Engineer: The site on the bacterial phosphocarrier protein NPr sets exposed hydrophobic side chains beside positively charged ones, so a binder has to cover a greasy patch while accommodating the charges.

The target is: MQSFEYSITDDLGIHARPAGMLVRLAMNYKSEQTIARKDNSAPVSLKRIFTVMGLGVKCGDSVIISAEGEDEEQAINALQDFFRQSL

The starting nanobody is: QVQLVESGGGVVQPGRSLRLSCAASGFTHDPYEDGWYRQAPGKQRELVASIAVRSGDTNYADSVKGRFTISRDNSKNTMYLQMNSLKPEDTAVYYCATFILTSTSHAIYWGQGTQVTVSS

A model of the two together, with the target as the first chain:
């Protein structure tokens, strides 16, 4: 399992547009990929857009992104690049 | 062009049930995920329930677990929300949503909403 923490800089947080792009990215990998609020211990699948949006992540909030599986390294690297470029 | 039409809202007494329907039309691809949201006056829109279309896996807000059930009829491309043991705090406009995902694109479509009022 690999993971990283990220503090959201997008003024609208994880809103519908980046959430949809994030789910599309996550679908490229077989690993289990999850997001959790740092202040909440209940991770949700990055392949479930409505659950991701339902976390209510706002600008300035921190999240923990995890990937576990045979392609976890590729998944976590792609996710990290996406957050840095888009969130 | 996908359109979503909610139905089944209304005014009911506490403890009663309602079943919401959301019919989708104009689709060119099967949905990846369906969801129900609600928005009470003065509150933010919140996720109530979602269902992953292929697996059938569901997720629920803590406030509705055990009382509400999301489902879908794939042959009719229609999603449902069965709402049992309704409470005054369930009063809101309920919106259905669907997520369409292809290898190159994605979109979320929303219904216009249906009012649910729970009052004695």
């Amino acid at each position: 399992m690999q993971s990283f923490e990220y503090s959201i800089t997008d003024d609208l947080g994880i809103h519908a547009r980046p959430a949809g792009m994030l789910v599309r990215l996550a679908m490229n990998y077989k690993s289990e990929q999850t997001i959790a609020r740092k202040d909440n211990s209940a991770p949700v699948s990055l392949k479930r857009i409505f659950t991701v949006m339902g976390l209510g992540v706002k600008c300035g909030d921190s999240v923990i992104i995890s990937a576990e599986g045979e392609d976890e390294e590729q998944a976590i690297n792609a996710l990290q690049d996406f957050f840095r470029q888009s969130l | 062009q996908v359109q979503l039409v909610e139905s089944g809202g209304g005014v009911v007494q506490p403890g009663r049930s309602l079943r919401l329907s959301c019919a989708a039309s104009g689709f060119t691809h099967d949905p990846y995920e369906d969801g129900w949201y609600r928005q009470a006056p003065g509150k933010q829109r919140e996720l109530v329930a979602s269902i992953a279309v292929r697996s059938g896996d569901t997720n629920y807000a803590d406030s509705v677990k055990g009382r509400f059930t999301i489902s879908r009829d794939n042959s009719k491309n229609t999603m449902y929300l069965q709402m049992n043991s309704l409470k005054p705090e369930d009063t809101a406009v309920y919106y259905c949503a669907t997520f369409i995902l292809t290898s190159t694109s994605h979109a979320i479509y929303w219904g216009q909403g249906t009012q649910v009022t729970v009052s004695s």

Analyst: Every structure and binding effect here is computed, with nothing measured. Numbering is sequential along each chain, without an antibody scheme. Each candidate makes swaps in the parent, the best design so far.

Engineer: Does His106 to Ser, in CDR3, make the binder stick better?

Analyst: No, predicted binding stays roughly where it was. Histidine lies against target Gly20, Met21 and Arg24, hydrogen bonding to the arginine. Serine keeps only the Arg24 packing, but a new bond from the binder's Ser103 backbone to Arg24 may compensate. The parent stays.

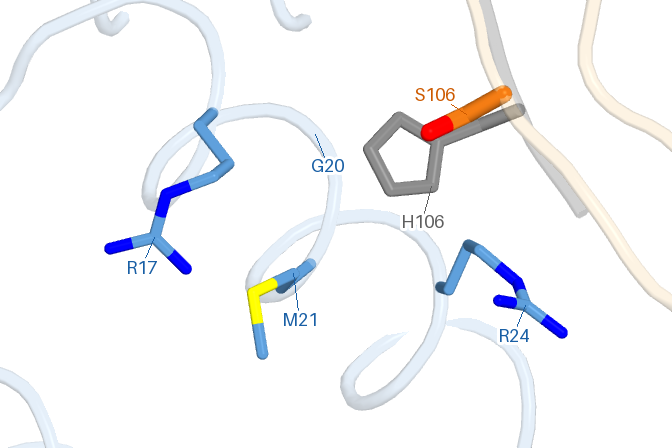
His106 to Ser near target Arg17, Gly20, Met21 and Arg24, with the old side chain gray, the new orange and the target blue. The close-ups each come from a single predicted structure, whose polar contacts are dashed; the text follows the consensus of the predictions, so the two can differ.

Engineer: Are Thr58 to Trp, Phe99 to Leu and Thr102 to Tyr worth making together?

Analyst: Probably not; binding is predicted to fall. In CDR3, Phe99 covers target Gly20, Val23, Ile49 and Phe50, while both threonines are peripheral. Losing the ring may matter, but this candidate has no reliable pose to check.

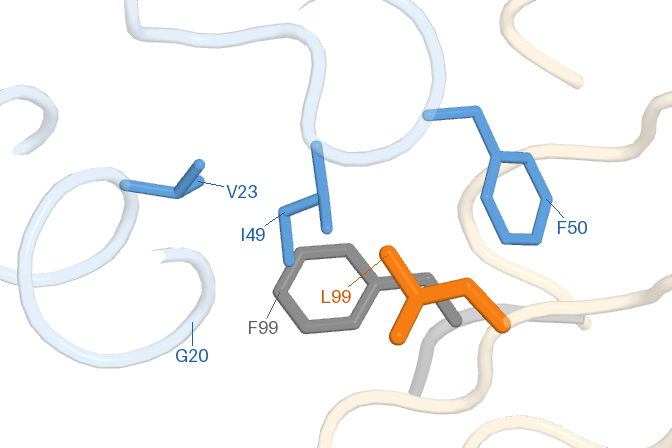
Phe99 to Leu among target Gly20, Val23, Ile49 and Phe50.

Engineer: Does His106 to Gln give a stronger binder or a weaker one?

Analyst: A stronger one, by prediction, and it becomes the parent. Glutamine keeps histidine's contacts, while the backbone bond to target Arg24 moves from binder Thr104 to Ser103. Its flexible amide may meet the arginine more comfortably.

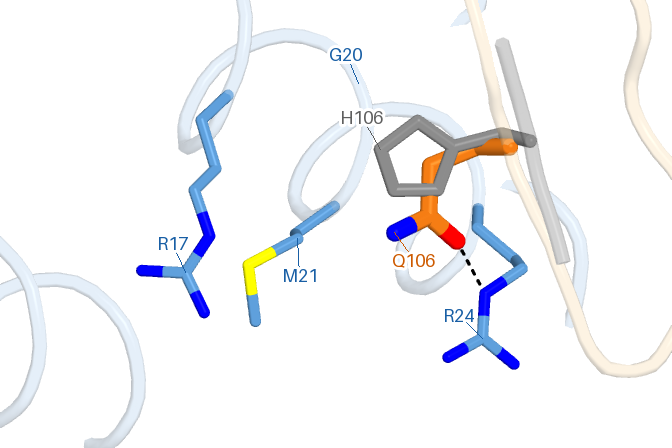
His106 to Gln beside target Gly20, Met21 and Arg24.

Engineer: What is the effect of Ile108 to Val?

Analyst: Positive, as modelled, so it carries forward. This CDR3 residue trades packing with target Ile49 and Met53 for Ala16, keeping Phe50. The smaller hydrophobe may fit more easily, though the contacts alone don't explain the gain.

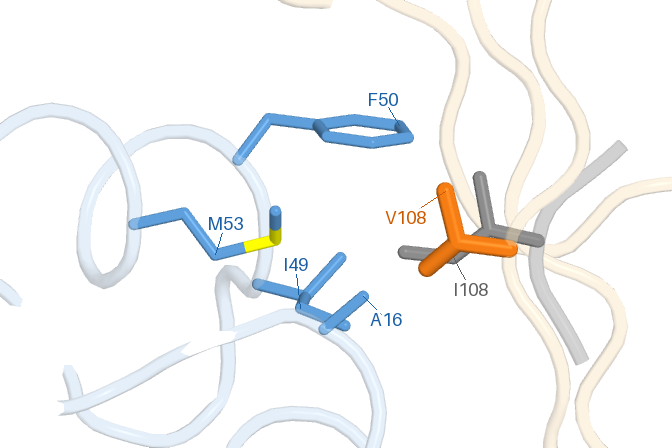
Ile108 to Val among target Ala16, Ile49, Phe50 and Met53.

Engineer: Do Ser55 to Thr, Ala97 to Leu and Thr102 to Ser tighten binding?

Analyst: No, computed binding is about level, and the parent stays. Position 97 in CDR3 rests against target Phe50 either way, and the other two make little or no contact. New hydrogen bonds from binder Glu33 and Tyr37 to the target backbone bring no evident benefit.

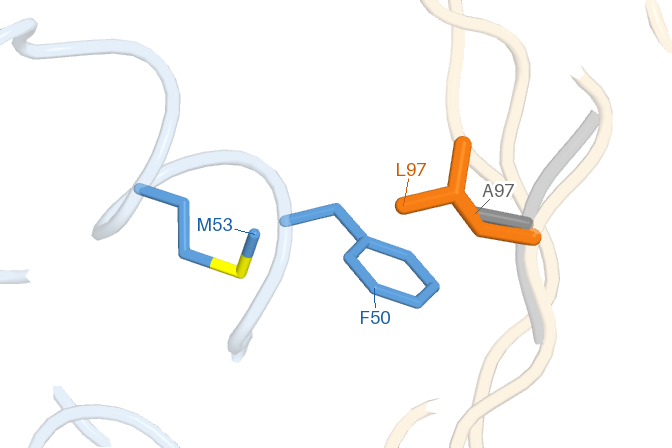
Ala97 to Leu beside target Phe50 and Met53.

Engineer: What about Ser55 to Thr and Ala97 to Leu with Thr98 to Arg? Worth it?

Analyst: Probably, yes. A gain is predicted, and all three enter the parent. Leu97 sits against target Phe50, which Arg98 only grazes, as threonine does. Binder Tyr37 gains a bond to the target's Gly54 backbone, and binder Ser50 packs against Phe50. The previous candidate gains those too, so the difference may come from adding Arg98 or keeping Thr102.

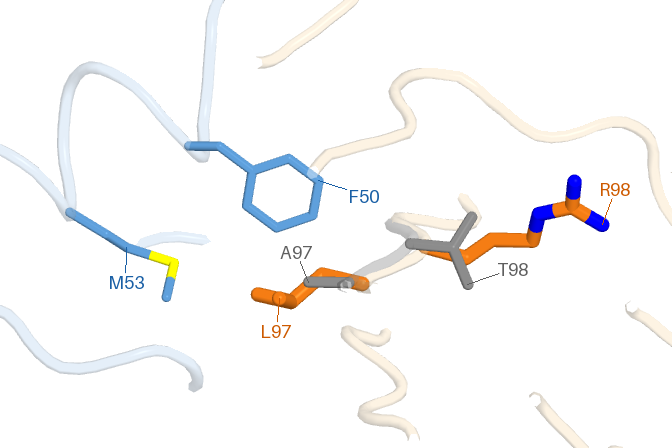
Ala97 to Leu and Thr98 to Arg near target Phe50 and Met53.

Engineer: Is Thr102 to Trp stronger or weaker than that parent?

Analyst: Weaker, in the prediction. Threonine brushes target Arg24, whereas tryptophan finds no lasting contact, and binder Gln106 loses its hold on that arginine. The bulky ring may disturb CDR3.

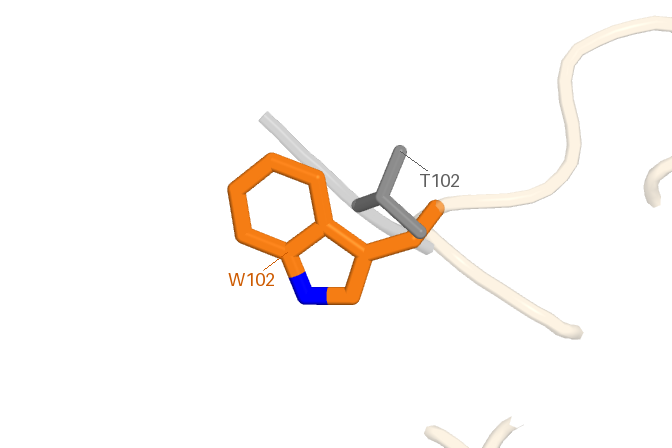
Thr102 to Trp, with no target residue near enough to draw.

Engineer: And the effect of Ala52 to Arg?

Analyst: Neutral, as computed. Either side chain at this CDR2 position leans on target Arg48, though binder Asn59 loses its hydrogen bond there. The longer, positive residue seems tolerated, but isn't kept.

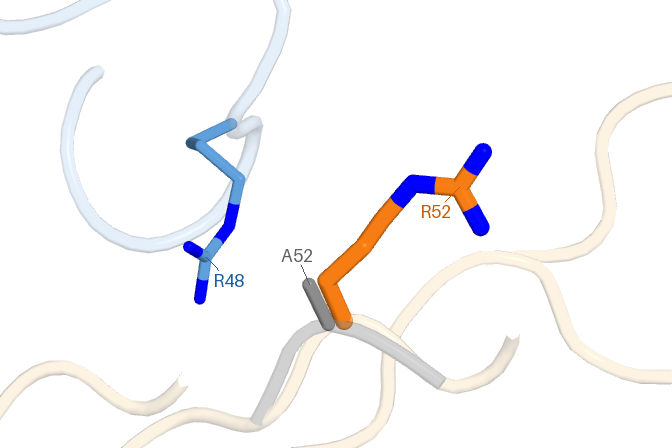
Ala52 to Arg beside target Arg48.

Engineer: Does Leu97 to Phe improve the grip?

Analyst: No, predicted binding is far worse. Leucine packs against target Phe50, while phenylalanine merely skims Ile49. Binder Phe99 and Val108 also lose Phe50, suggesting that the ring crowds the whole hydrophobic cluster.

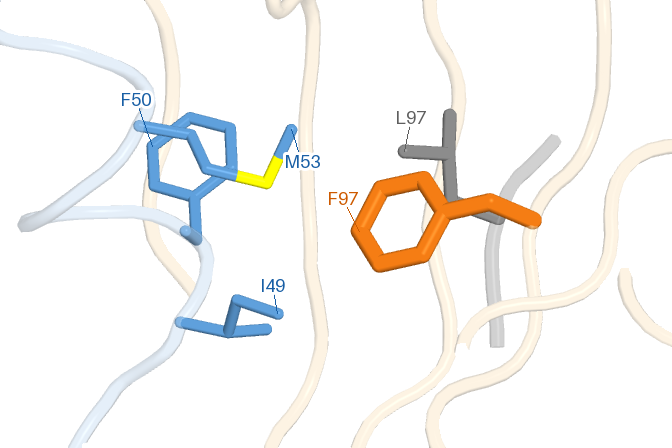
Leu97 to Phe near target Ile49, Phe50 and Met53.

Engineer: Is combining Tyr32 to Ala, Phe99 to Val and Thr104 to Arg worthwhile?

Analyst: Probably not; a steep fall is predicted, with no dependable pose. In the parent, Tyr32 contacts target Met27 and Lys47, Phe99 spans the hydrophobic patch, and Thr104 hardly reaches Arg24. Shrinking both aromatics plausibly strips away packing, but no swap can be singled out.

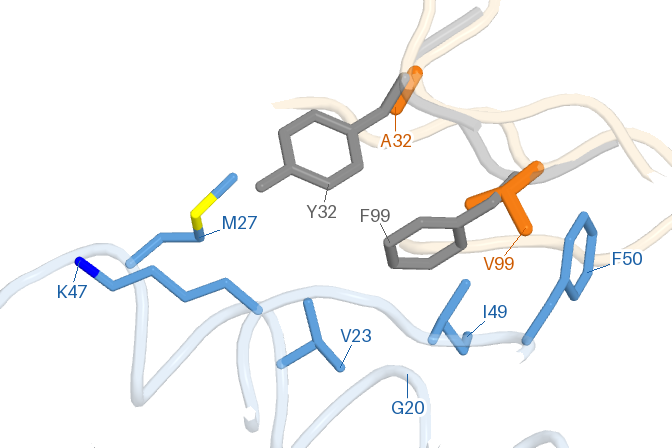
Phe99 to Val and Tyr32 to Ala near target Val23, Met27, Ile49 and Phe50.

Engineer: Which describes Leu97 to Tyr, stronger or weaker?

Analyst: Much weaker, as modelled. Leucine's packing gives way to glancing contact with target Ile49 and Phe50, and binder Tyr37 loses its bond to Gly54. As with phenylalanine, the ring seems too large.

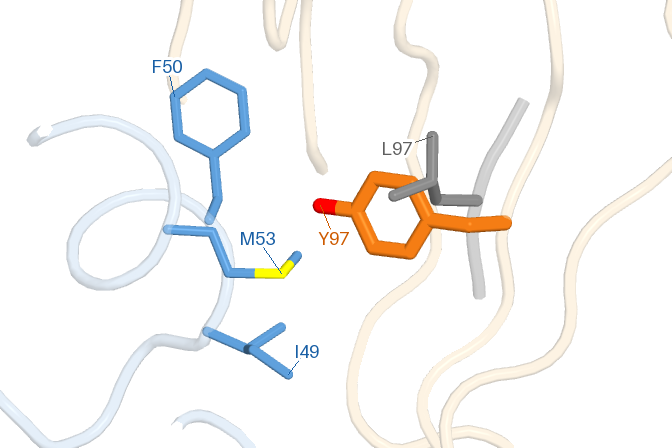
Leu97 to Tyr near target Ile49, Phe50 and Met53.

Engineer: Briefly, what do Ile51 to Pro, Ala52 to Ile and Ser105 to Thr do?

Analyst: The predicted effect is strongly negative. In the parent, Ala52 meets target Arg48 and the other two scarcely touch the target. Proline could distort the strand entering CDR2, but without a trustworthy pose that is conjecture.

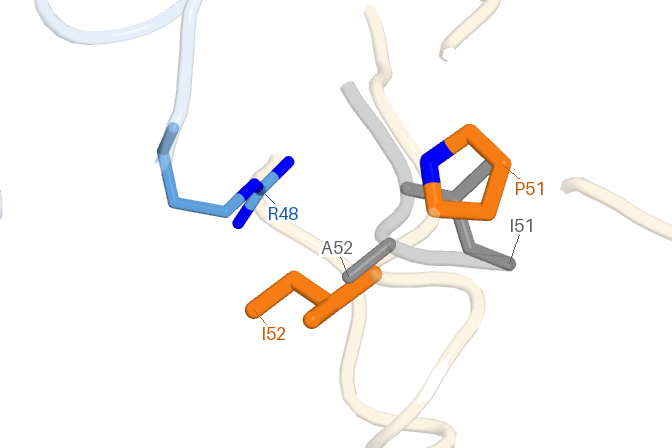
Ala52 to Ile and Ile51 to Pro beside target Arg48.

Engineer: Does Gln106 to Phe help the binder stick?

Analyst: No, binding is expected to worsen. The ring lies on target Arg17, Gly20 and Met21 but gives up Arg24, as does the binder's Ser103 backbone. Histidine, serine and glutamine all keep contact with Arg24, so a polar residue seems better suited.

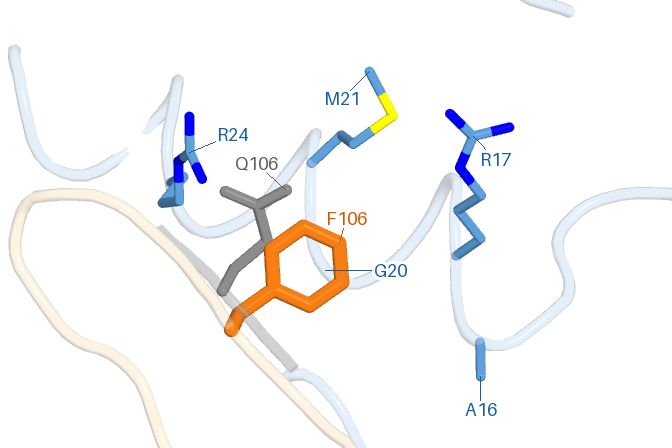
Gln106 to Phe among target Arg17, Gly20, Met21 and Arg24.

Engineer: Is Asp57 to Glu, in CDR2, worth it?

Analyst: Not for binding; no change is expected. Aspartate hardly reaches target Arg48, and the longer glutamate forms a salt bridge with it. The cost of shedding water and ordering the side chain may cancel that attraction. The parent keeps aspartate.

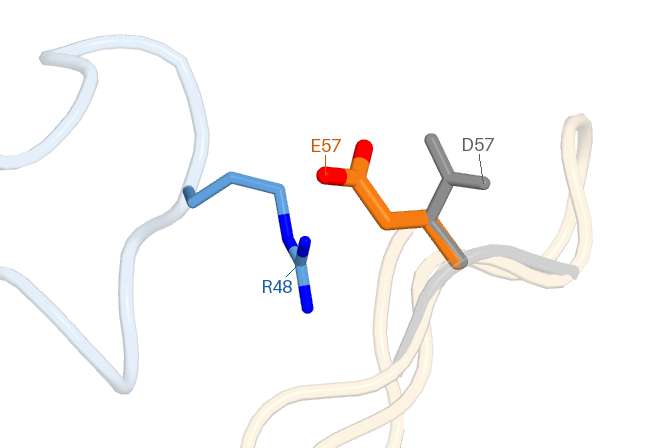
Asp57 to Glu beside target Arg48.

Engineer: Stronger or weaker with Tyr32 to Phe, in CDR1?

Analyst: Neither; it is predicted to bind equivalently, and tyrosine stays. The ring still rests on target Met27, while the hydrogen bond to the Lys47 backbone disappears. That suggests the hydroxyl is dispensable.

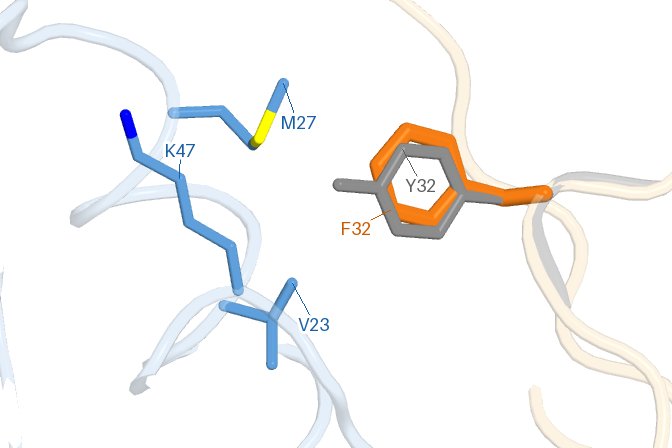
Tyr32 to Phe near target Val23, Met27 and Lys47.

Engineer: How would you sum up Glu33 to Trp, Leu97 to Phe and Thr102 to Trp?

Analyst: Very negative, by prediction. Glu33 in CDR1 forms a salt bridge with target Arg48 and bonds to the Ile49 backbone. With the swaps the binder docks differently: Trp33 lies against target Ala36, Pro43 and Ile64, and the other two make no stable contact. Those two each hurt alone, so the share due to Trp33 is unclear.

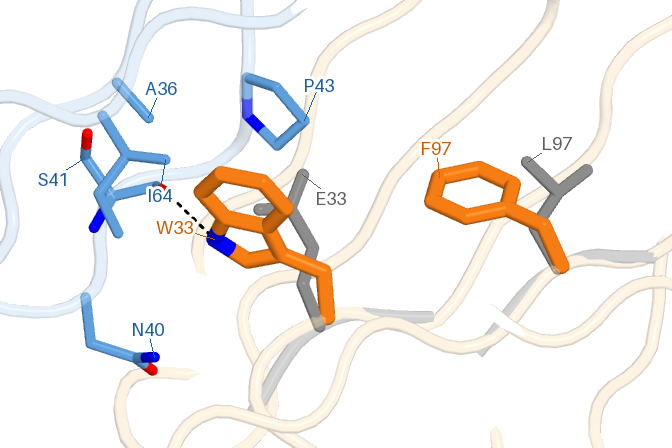
Glu33 to Trp and Leu97 to Phe, with the parent overlaid on the candidate's pose, near target Ala36, Ser41, Pro43 and Ile64.

Engineer: Do Leu97 to Ile, Leu101 to Ile and Ser103 to Asp improve binding?

Analyst: No, computed binding is far worse. Yet residue 97 still meets target Phe50, the other two retain Arg24, and Ile101 adds Met27. Binder Asn59 switches its bond from target Arg48 to Thr51. These contacts don't explain so large a loss.

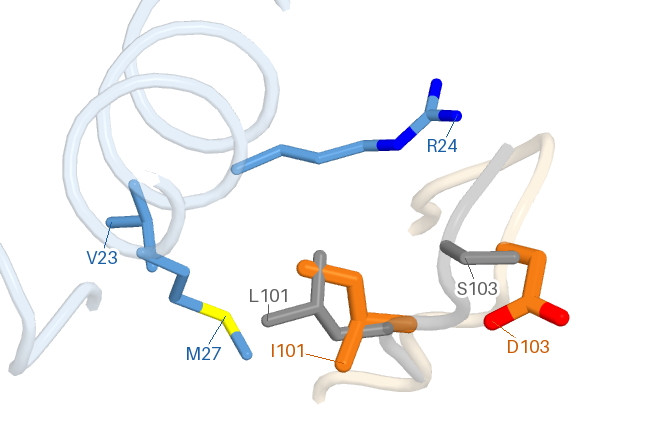
Leu101 to Ile and Ser103 to Asp near target Val23, Arg24 and Met27.

Engineer: Would Ser50 to Pro pay off?

Analyst: Probably not; a drop is predicted. This CDR2 serine hydrogen bonds to target Arg48 and packs against Phe50. Proline only brushes them, and binder Asn59 loses Arg48 too. The missing hydroxyl or the constrained backbone could be responsible.

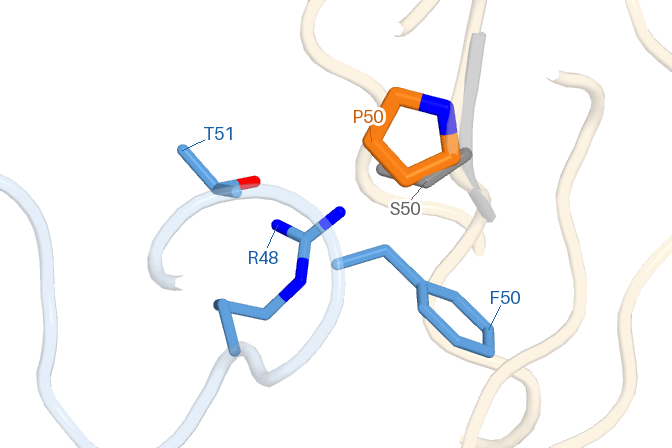
Ser50 to Pro near target Arg48, Phe50 and Thr51.

Engineer: Is Leu101 to Tyr a stronger binder or a weaker one?

Analyst: A weaker one, as modelled. Tyrosine keeps leucine's contact with target Arg24 and adds Met27. New hydrogen bonds appear elsewhere, while binder Tyr32 loses its seemingly dispensable one. The contacts leave this decline unexplained.

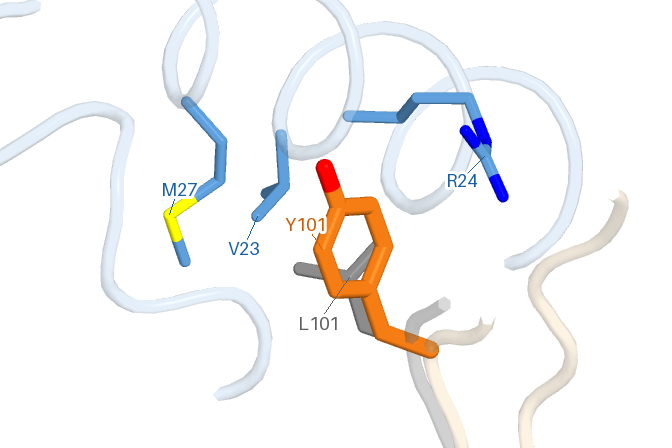
Leu101 to Tyr near target Val23, Arg24 and Met27.

Engineer: Which design comes out best overall?

Analyst: The one carrying Ser55 to Thr, Ala97 to Leu, Thr98 to Arg, His106 to Gln and Ile108 to Val. It is predicted to bind far better than the start, with a confidently modelled interface.

Its sequence is: QVQLVESGGGVVQPGRSLRLSCAASGFTHDPYEDGWYRQAPGKQRELVASIAVRTGDTNYADSVKGRFTISRDNSKNTMYLQMNSLKPEDTAVYYCLRFILTSTSQAVYWGQGTQVTVSS

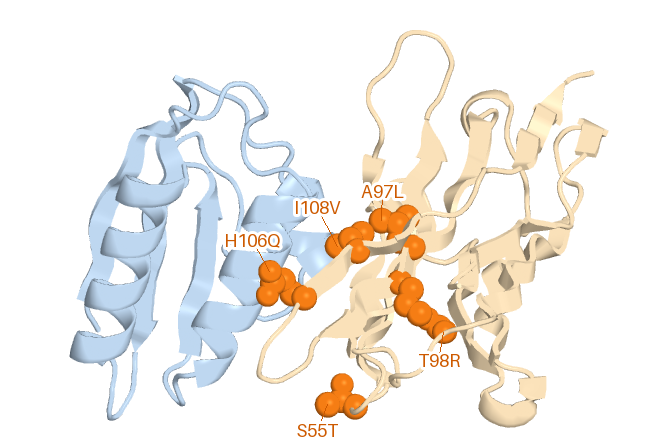
The final complex, with the target pale blue, the binder pale orange and the changed side chains as orange spheres.

Engineer: So what does this target want from a binder?

Analyst: The predictions favor a close hydrophobic fit around target Phe50, built from framework Tyr37 and Leu47 with CDR3 Leu97, Phe99 and a compact Val108. A ring at binder position 32 covers target Met27, with or without a hydroxyl.

They also favor polar partners for the flanking arginines. Binder Glu33, Ser50 and Asn59 engage target Arg48, while Gln106 and the Ser103 backbone bond to target Arg24, with Leu101 packed alongside.

They argue against aromatics at binder positions 97 and 106, tyrosine at 101, tryptophan at 102 and proline at 50. Shrinking Phe99 looks risky, though it appears only in combinations. An added salt bridge or extra contact is not enough by itself to improve predicted binding.